Design review of an antibody Fv against bacterial acylphosphatase

An arginine at the end of a helix was the most distinctive residue of this site on bacterial acylphosphatase. It lay between a helical patch containing tryptophan and methionine and a loop bearing leucine and histidine.

Target sequence: MTHRQIQTHVLVTGRVQGVSYRAATRKMALQLNLRGWVRNLPDGRVEAVFAGVEPSVHAMVAWCQRGPLHAAVSDVATARQPIEAFSGFDIRPTPPAPQDPPDAATE

Starting Fv: VH: QVQLQQWGAGLLKPSETLSLTCAVYGGSISVRKWSWIRQPPGKGLEWIGEIFFVGIADYNPSLKSRVTMSVDTSKNQFSLKVSSVTAADTAVYFCARDGKASPEPDVWGKGTTVTVSS VL: QSVLTQPPSASGTPGQRVSISCSGSSSNIGRFSVWWYQQLPGTAPKLLIFDNNKRPSGVPDRFSGSKSGTSASLAISGLRSEDEADYYCAAVLISADTKVFGTGTKVTVL

The predicted pose of the binder on its target:
Amino acid sequence: MTHRQIQTHVLVTGRVQGVSYRAATRKMALQLNLRGWVRNLPDGRVEAVFAGVEPSVHAMVAWCQRGPLHAAVSDVATARQPIEAFSGFDIRPTPPAPQDPPDAATE
Amino acid sequence: QVQLQQWGAGLLKPSETLSLTCAVYGGSISVRKWSWIRQPPGKGLEWIGEIFFVGIADYNPSLKSRVTMSVDTSKNQFSLKVSSVTAADTAVYFCARDGKASPEPDVWGKGTTVTVSS
Amino acid sequence: QSVLTQPPSASGTPGQRVSISCSGSSSNIGRFSVWWYQQLPGTAPKLLIFDNNKRPSGVPDRFSGSKSGTSASLAISGLRSEDEADYYCAAVLISADTKVFGTGTKVTVL
């Protein structure tokens, strides 16, 4: 039985920051033999990318609905993406908040 | 709609291993986390642990050294083992389904009475 | 290890309002949602309240929950004889990565 490789982008909404969500996500992803990354967003959401065999990605997305013990998840949004190469599963820094002023456009 | 049916040996001697199984009907085991909780006679409830269907579990720290949980997805079942039992492990043991997006167990089995003799 | 403390008993006559307190700490109730169980004699616990004050489908609205600071309360209005049971609060405990149950309250209908 051959399992297709997929990549899924995930946005998690709820009480999901300050509850060890990123660390728990990395631990689960490694146990599922997934690659990708997870990070906090400035708007309070958690963002992740999971890449690997399709059943494992589906299990990971199901896990995100509950998260770690202290989380209270209200929504998990997903979108398929083209497969990328990742060497492991990383916790990434929070990106800058979205900014509309011209200052963000100046190098 | 989801129903849980549990079974296992109810009478043990000290030092034996407690082994209980819970079957899930009306839903898939792979959707949520699944818990075991116990209640000693005339006493309150104690959370033992919870397991995600891929076999990754979190245990009550006070029991962690003696407890193992497992899942058999092909049978839609999950199980509990408690090693080196003593009289203090005498209790009614419940299996339960955790909430979809939150920690509360929301569907419970009927319980299995376990007695550890002296 | 932190425990959620409840009065050991509470009582009322039919039609009265009974309240059950649940005292916790900043490491459980102060930060996280509370849920409540009813346990009728000889049966498994039944989820009564979750997320502090929400009722699952099929739970009568005479059961209500609230939370303030590090304490929670369950109220039973219009007390009925079938409400005679044990009641437990519960929450997660961040310091031990575990779920904790309250000490339990036996409600007696006089």
């Amino acid at each position: 039985m051959t399992h297709r490789q997929i990549q899924t982008h995930v946005l998690v909404t709820g009480r999901v920051q300050g509850v060890s969500y990123r660390a728990a996500t990395r631990k689960m992803a490694l146990q599922l033999n997934l690659r990708g990354w997870v990070r906090n967003l400035p708007d309070g959401r958690v963002e992740a990318v999971f890449a690997g065999v399709e059943p494992s990605v589906h299990a990971m997305v199901a896990w995100c609905q509950r998260g770690p013990l202290h989380a209270a998840v209200s929504d998990v949004a997903t979108a398929r993406q083209p497969i990328e190469a990742f060497s492991g599963f990383d916790i990434r820094p929070t990106p800058p908040a979205p900014q509309d002023p011209p200052d963000a456009a100046t190098e | 709609q989801v129903q849980l049916q549990q079974w296992g040996a109810g009478l043990l001697k000290p030092s034996e291993t407690l082994s209980l199984t819970c079957a899930v009907y009306g839903g898939s085991i792979s959707v949520r986390k699944w818990s075991w909780i116990r209640q000693p006679p005339g006493k309150g409830l104690e959370w033992i642990g919870e397991i995600f269907f891929v076999g990754i579990a979190d245990y009550n720290p006070s029991l962690k050294s003696r407890v193992t949980m497992s899942v058999d997805t092909s049978k839609n079942q999950f199980s509990l083992k408690v090693s080196s039992v003593t009289a203090a492990d005498t209790a009614v043991y419940f299996c339960a389904r955790d909430g979809k997006a939150s920690p509360e167990p929301d569907v419970w089995g009927k319980g299995t009475t376990v007695t550890v003799s002296s | 290890q932190s425990v959620l403390t409840q009065p050991p008993s509470a009582s009322g006559t039919p039609g009265q309002r009974v309240s059950i307190s649940c005292s916790g700490s900043s490491s459980n109730i102060g930060r996280f949602s509370v849920w409540w169980y009813q346990q009728l004699p000889g049966t498994a616990p039944k989820l009564l309240i979750f997320d502090n004050n929400k009722r699952p489908s099929g739970v009568p609205d005479r059961f209500s929950g609230s939370k303030s600071g590090t304490s929670a309360s369950l109220a039973i209005s219009g007390l009925r004889s079938e409400d005679e049971a044990d009641y437990y609060c519960a929450a997660v405990l961040i310091s031990a990565d575990t779920k904790v149950f309250g000490t339990g309250t036996k409600v007696t209908v006089l």

All structures and outcomes here were computed, and none was tested by experiment. Binder residues are marked HC (heavy chain) or LC (light chain), and unmarked residues belong to the target. Numbering runs sequentially along each chain and follows no antibody scheme.

In the starting model, the heavy chain covered the helical patch around Met28 and Trp63 and reached the arginine, Arg66, while the light chain met Leu69 and His70. Each variant was built on and compared with the baseline, meaning the best design up to that point.

1. HC Lys33Phe replaced a CDR-H1 lysine that lay against Arg66 and hydrogen-bonded to the Gly67 backbone. With this substitution, the binder was expected to bind far more tightly, and the variant became the baseline. The phenylalanine rested on Trp63 and Arg66, and HC Glu50 and HC Asp98 formed salt bridges with Arg66. The Gly67 bond was lost, as were the HC Ser102 backbone bond to Arg66 and the HC-independent contact of LC Val92 with His70. Removing a positive charge beside the arginine probably let it pair with the nearby acids, while the ring supplied a flat surface suited to both tryptophan and arginine.

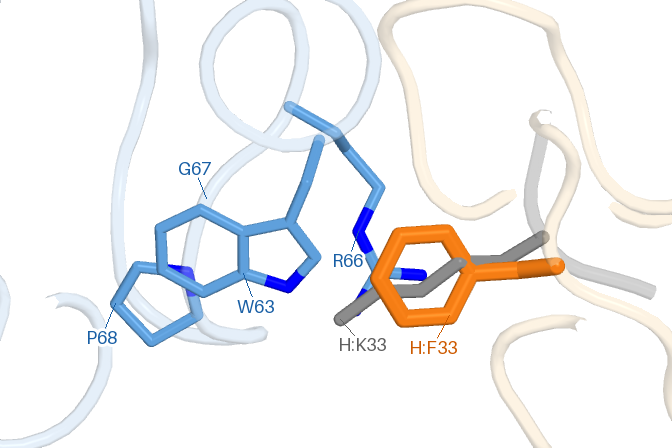
HC Lys33Phe is shown with Trp63, Arg66 and Gly67, the old side chain in gray, the new one in orange and target residues in blue. The close-ups each come from a single predicted structure, whose polar contacts are dashed; only those that persist from model to model count as bonds in the text.

2. HC Phe33Glu + HC Phe52Met changed the ring lying on Trp63 and Arg66 and a CDR-H2 ring that touched Met28 and Trp63. Relative to the baseline, the pair made the predicted interaction far weaker and was dropped. The variant could not be placed reliably on the target, so its contacts were unknown. Stripping the aromatic cover from Trp63 plausibly cost more than a glutamate near Arg66 could repay, although neither substitution was tested alone.

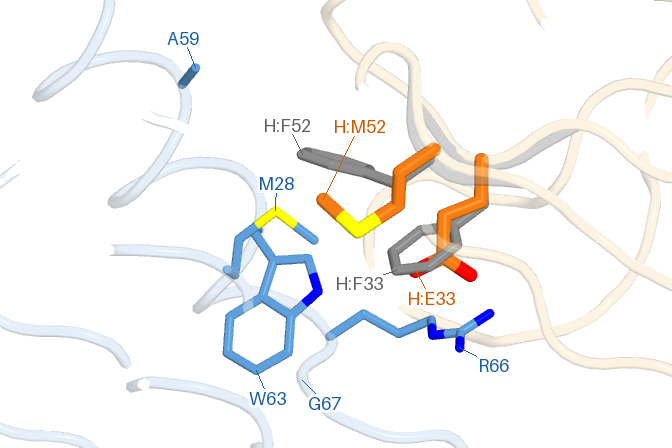
HC Phe33Glu + HC Phe52Met is overlaid on the earlier design's pose, with Met28, Trp63 and Arg66.

3. HC Val31Asn + HC Phe33Tyr altered CDR-H1, where the valine touched Ala62 and the phenylalanine met Trp63 and Arg66. With both in place, the modelled binder appeared to outbind the baseline, and it took over that role. The asparagine reached Ala59 as well as Ala62, and the tyrosine kept the ring contacts while adding a hydrogen bond to Trp63. Either the wider coverage of the helix or the new bond could have accounted for the gain.

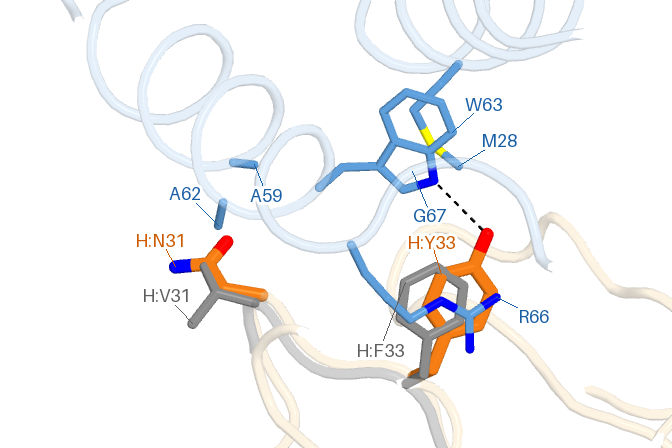
HC Val31Asn + HC Phe33Tyr is shown with Ala59, Ala62, Trp63 and Arg66.

4. HC Ile56Thr + HC Asp98Ser replaced a CDR-H2 isoleucine spanning Lys27, Met28 and Gln31 and the CDR-H3 aspartate paired with Arg66. With these substitutions, the binder was expected to bind less tightly, so the baseline stood. The threonine kept Met28 and hydrogen-bonded to Gln31 but left Lys27, and the serine scarcely reached Arg66. HC Val54 also lost its hold on Gln31, and HC Pro103 parted from Leu69. The missing salt bridge was a likely cause, though thinner nonpolar contact from CDR-H2 may have contributed.

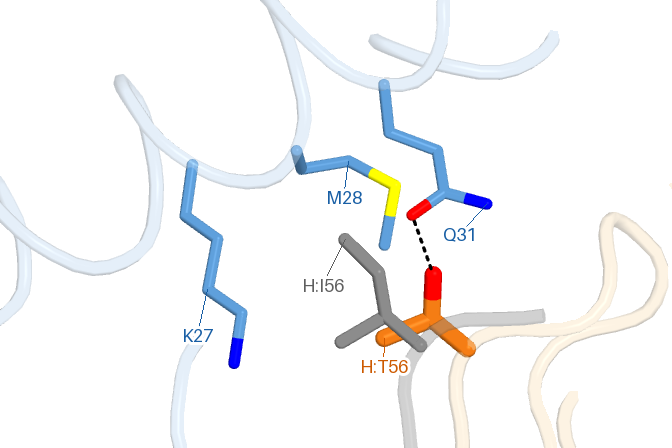
HC Ile56Thr is shown with Lys27, Met28 and Gln31.

5. LC Asp97Asn exchanged a CDR-L3 aspartate, which touched and hydrogen-bonded to His70, for its neutral amide. Relative to the baseline, it made the computed interaction neither stronger nor weaker and was not kept. The asparagine made the same contacts, suggesting that His70 was served as well by a neutral hydrogen-bond partner as by a charged one.

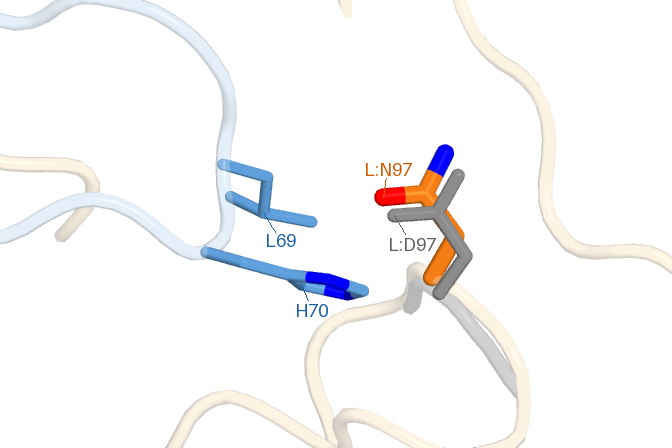
LC Asp97Asn is shown with Leu69 and His70.

6. HC Ser102Phe + LC Lys99Ile changed a CDR-H3 serine that only grazed Arg66 and a CDR-L3 lysine that leaned on Leu69, close to the positive charge of Arg66. With the pair in place, the binder appeared to match the baseline in predicted binding, and neither substitution was carried forward. The phenylalanine remained at the fringe of Arg66, and the isoleucine preserved the Leu69 contact. Removing this like charge brought no evident benefit, perhaps because the heavy-chain acids already offset it.

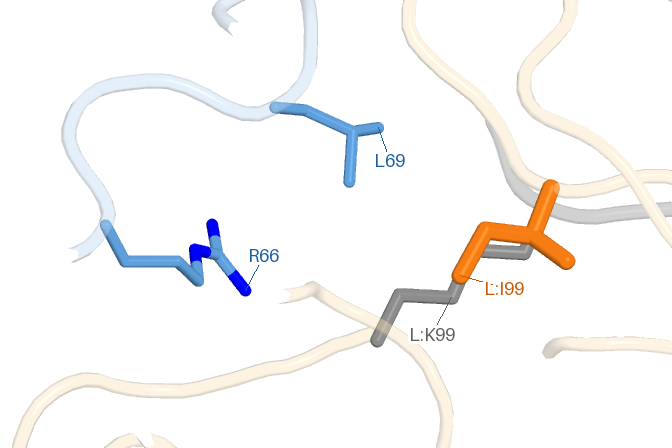
LC Lys99Ile is shown with Arg66 and Leu69.

7. LC Ile94Met replaced a CDR-L3 isoleucine resting against His70. With methionine there, the binder was expected to bind about as tightly, and the isoleucine stayed. The new residue still met His70 and added a backbone hydrogen bond with it, while LC Arg31 came against Arg15. These extra contacts did not translate into a better outcome.

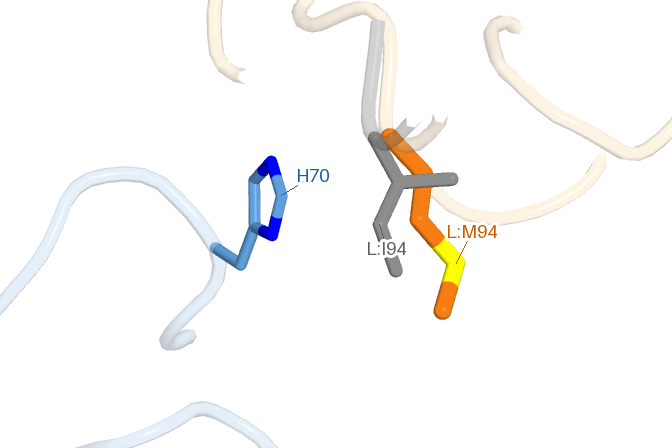
LC Ile94Met is shown with His70.

8. LC Leu93Asp + LC Thr98Ala altered a CDR-L3 leucine with no consistent target contact and a threonine that merely brushed Leu69. Relative to the baseline, the pair made the predicted interaction stronger, and both substitutions were carried forward. The aspartate hardly reached His70, and the alanine was equally marginal at Leu69. LC Arg31 settled against Arg15, while HC Pro103 lost Leu69. The contacts did not explain the gain, particularly as the Arg15 contact had also appeared in variant 7. An indirect effect on loop shape or overall charge was possible.

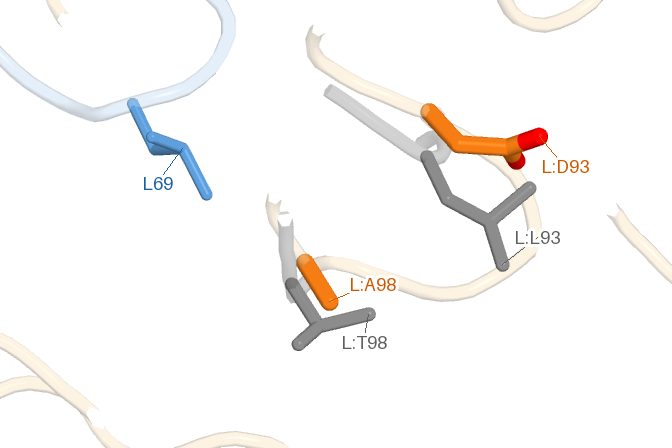
LC Leu93Asp + LC Thr98Ala is shown with Leu69.

9. HC Phe52Lys + HC Ile56Leu changed the CDR-H2 ring on Met28 and Trp63 and the isoleucine along Lys27, Met28 and Gln31. With these in place, the binder was predicted to underperform the baseline by a wide margin, and the variant was set aside. No dependable binding geometry emerged. A charged lysine would suit that nonpolar patch poorly, a reading consistent with variant 2, which also lost this ring. In both cases, however, another substitution could have shared the blame.

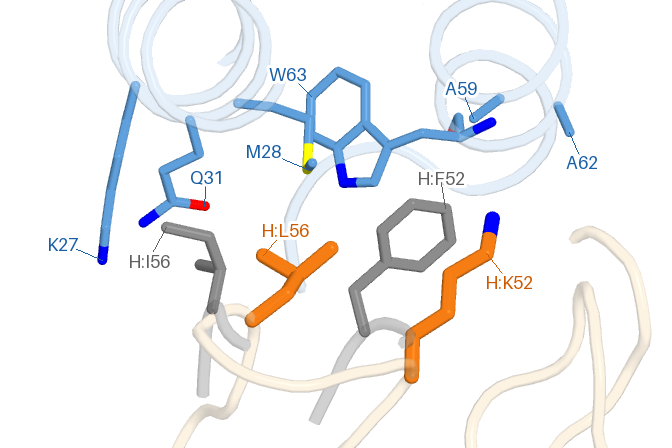
HC Phe52Lys + HC Ile56Leu is shown with Lys27, Met28, Gln31 and Trp63.

10. LC Val92Ile lengthened a CDR-L3 side chain in contact with Leu69. With this substitution, the binder was expected to bind just as tightly, leaving the baseline unchanged. The isoleucine lay on Leu69 too, so there seemed to be room for an extra carbon but no reward for it.

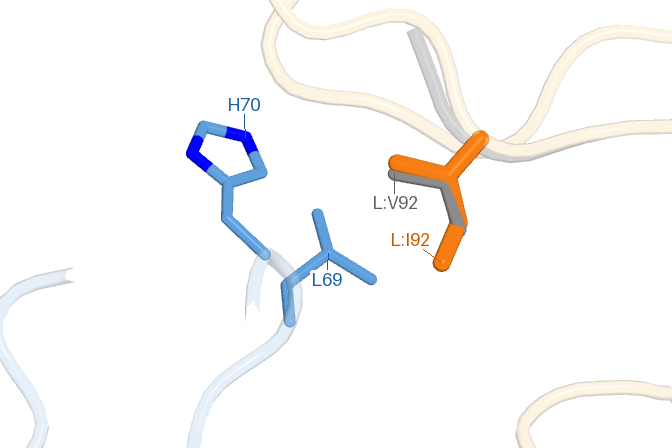
LC Val92Ile is shown with Leu69 and His70.

11. LC Arg31Tyr + LC Val92Trp replaced a CDR-L1 arginine and the valine on Leu69. Despite their like charges, that arginine had lain against Arg15 and shared a backbone hydrogen bond with it. Relative to the baseline, the pair made the modelled interaction far weaker and was discarded. The tyrosine only skimmed Arg15 and Val19, while the tryptophan stayed on Leu69. Farther away, HC Val54 lost its backbone bond with Gln31, HC Ile56 left Lys27, and HC Ala101 left Gln65. Such distant losses suggested that the whole Fv had shifted, through the bulk of the tryptophan, the loosened hold on Arg15, or both.

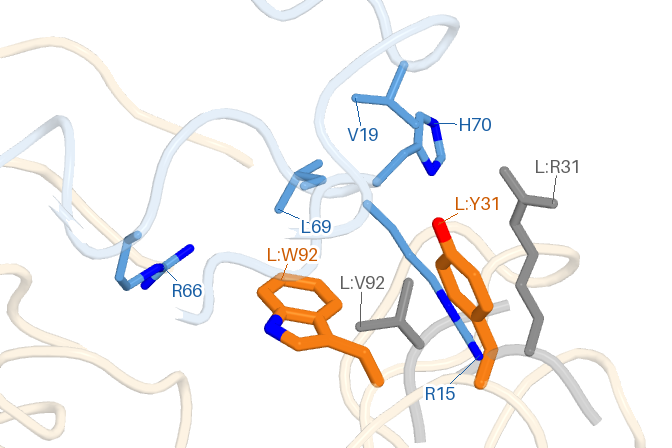
LC Arg31Tyr + LC Val92Trp is shown with Arg15, Val19, Leu69 and His70.

12. LC Ile94Leu swapped the isoleucine on His70 for its isomer. With leucine in place, the binder appeared to match the baseline's computed affinity, and the change was not adopted. The His70 contact persisted. Taken with the methionine variant, this suggested that the position accepted medium-sized nonpolar side chains regardless of branching.

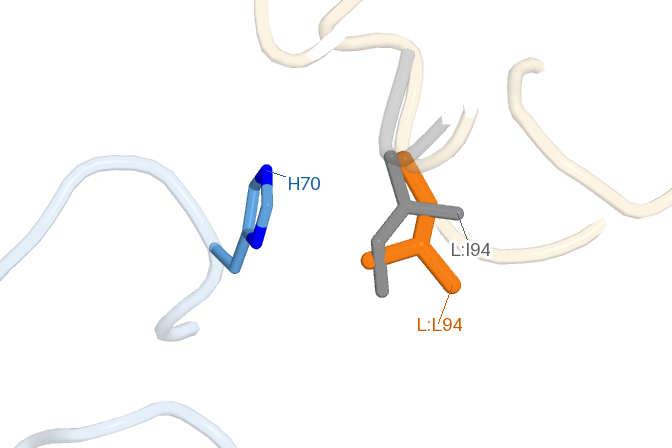
LC Ile94Leu is shown with His70.

13. HC Tyr33Phe + HC Val54Thr changed the tyrosine that covered Trp63 and Arg66 and hydrogen-bonded to Trp63, along with a CDR-H2 valine that touched Gln31 and Leu32 and had a backbone bond with Gln31. With both substitutions, the binder was expected to bind about as tightly, so the baseline was retained. The phenylalanine kept the ring contacts without the hydrogen bond. The threonine touched Met28 and Leu32, kept the backbone bond and bonded further to Gln31, while HC Phe52 reached Ala62. Either the tyrosine hydroxyl mattered little or the new contacts made up for its loss.

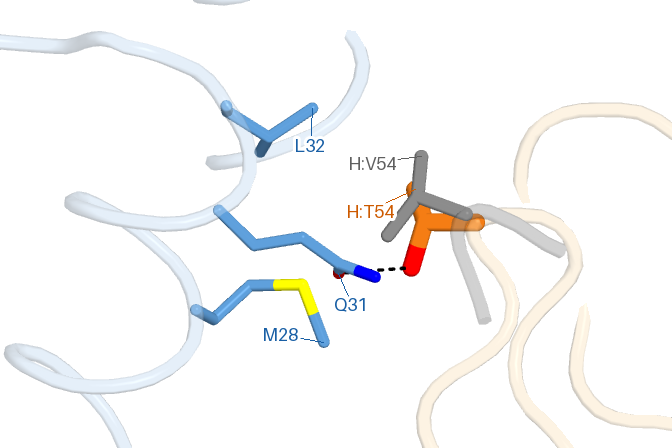
HC Val54Thr is shown with Met28, Gln31 and Leu32.

14. HC Ala101Gly removed a CDR-H3 methyl group that sat against Gln65. Relative to the baseline, it left the predicted interaction neither stronger nor weaker, and the alanine remained. The glycine made only glancing contact with Gln65 and Arg66, implying that the methyl group contributed little.

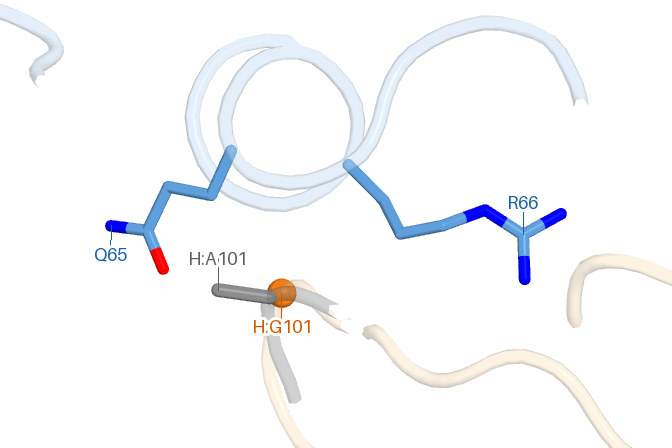
HC Ala101Gly is shown with Gln65 and Arg66.

15. HC Val54Leu enlarged the valine that nestled against Gln31 and Leu32 and shared a backbone bond with Gln31. With leucine in place, the modelled binder appeared to underperform the baseline, and the valine was kept. The backbone bond survived, but the close fit against Gln31 and Leu32 did not. Since threonine had been tolerated in variant 13, the position probably suited a compact, beta-branched side chain better than a longer one.

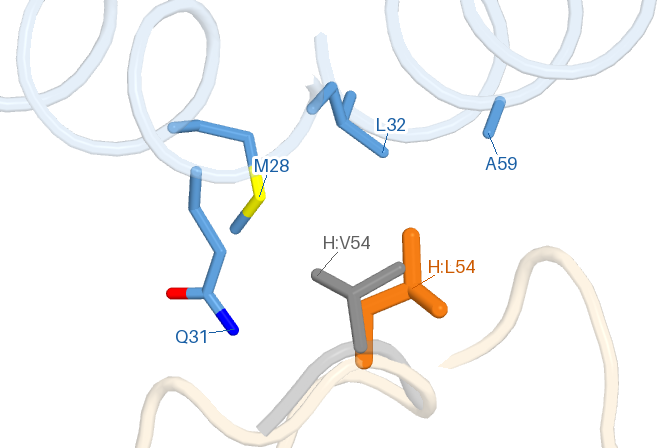
HC Val54Leu is shown with Met28, Gln31 and Leu32.

The best design overall was variant 8, which was predicted to bind far more tightly than the starting Fv. It differed from the start by HC Val31Asn + HC Lys33Tyr + LC Leu93Asp + LC Thr98Ala.

Final Fv: VH: QVQLQQWGAGLLKPSETLSLTCAVYGGSISNRYWSWIRQPPGKGLEWIGEIFFVGIADYNPSLKSRVTMSVDTSKNQFSLKVSSVTAADTAVYFCARDGKASPEPDVWGKGTTVTVSS VL: QSVLTQPPSASGTPGQRVSISCSGSSSNIGRFSVWWYQQLPGTAPKLLIFDNNKRPSGVPDRFSGSKSGTSASLAISGLRSEDEADYYCAAVDISADAKVFGTGTKVTVL

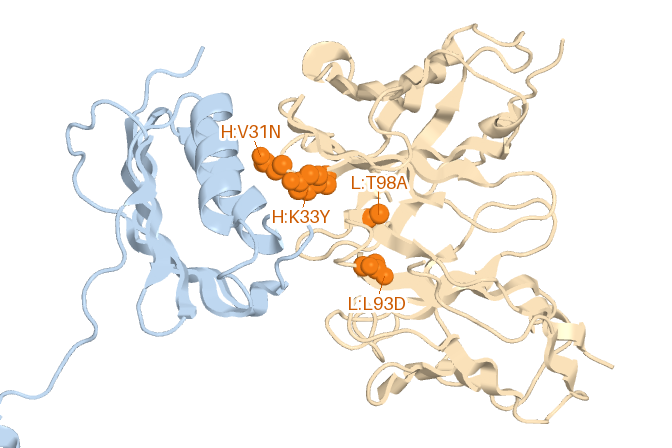
The whole final complex is shown with the target in pale blue, the binder in pale orange and the side chains that differ from the start as orange spheres.

For this target, the predictions favored an interface built around Trp63 and Arg66. The clearest preference was for an aromatic ring at HC position 33, either phenylalanine or tyrosine, with HC Glu50 and HC Asp98 pairing with the arginine. Over the helical patch, the favored designs kept HC Phe52 on Met28 and Trp63, a small beta-branched residue at HC position 54 and isoleucine at HC position 56. HC Asn31, LC Asp93 and LC Ala98 each arrived in a beneficial pair, so their individual worth remained open.

Around Leu69 and His70, the predictions allowed more freedom: valine or isoleucine at LC position 92, a medium nonpolar residue at LC position 94, and aspartate or asparagine at LC position 97. They disfavored lysine at HC position 33 and leucine at HC position 54. On the evidence of paired substitutions only, they also argued against replacing the rings on Trp63 with charged or flexible side chains, giving up HC Asp98 together with HC Ile56, and introducing bulky aromatics at LC positions 31 and 92 together.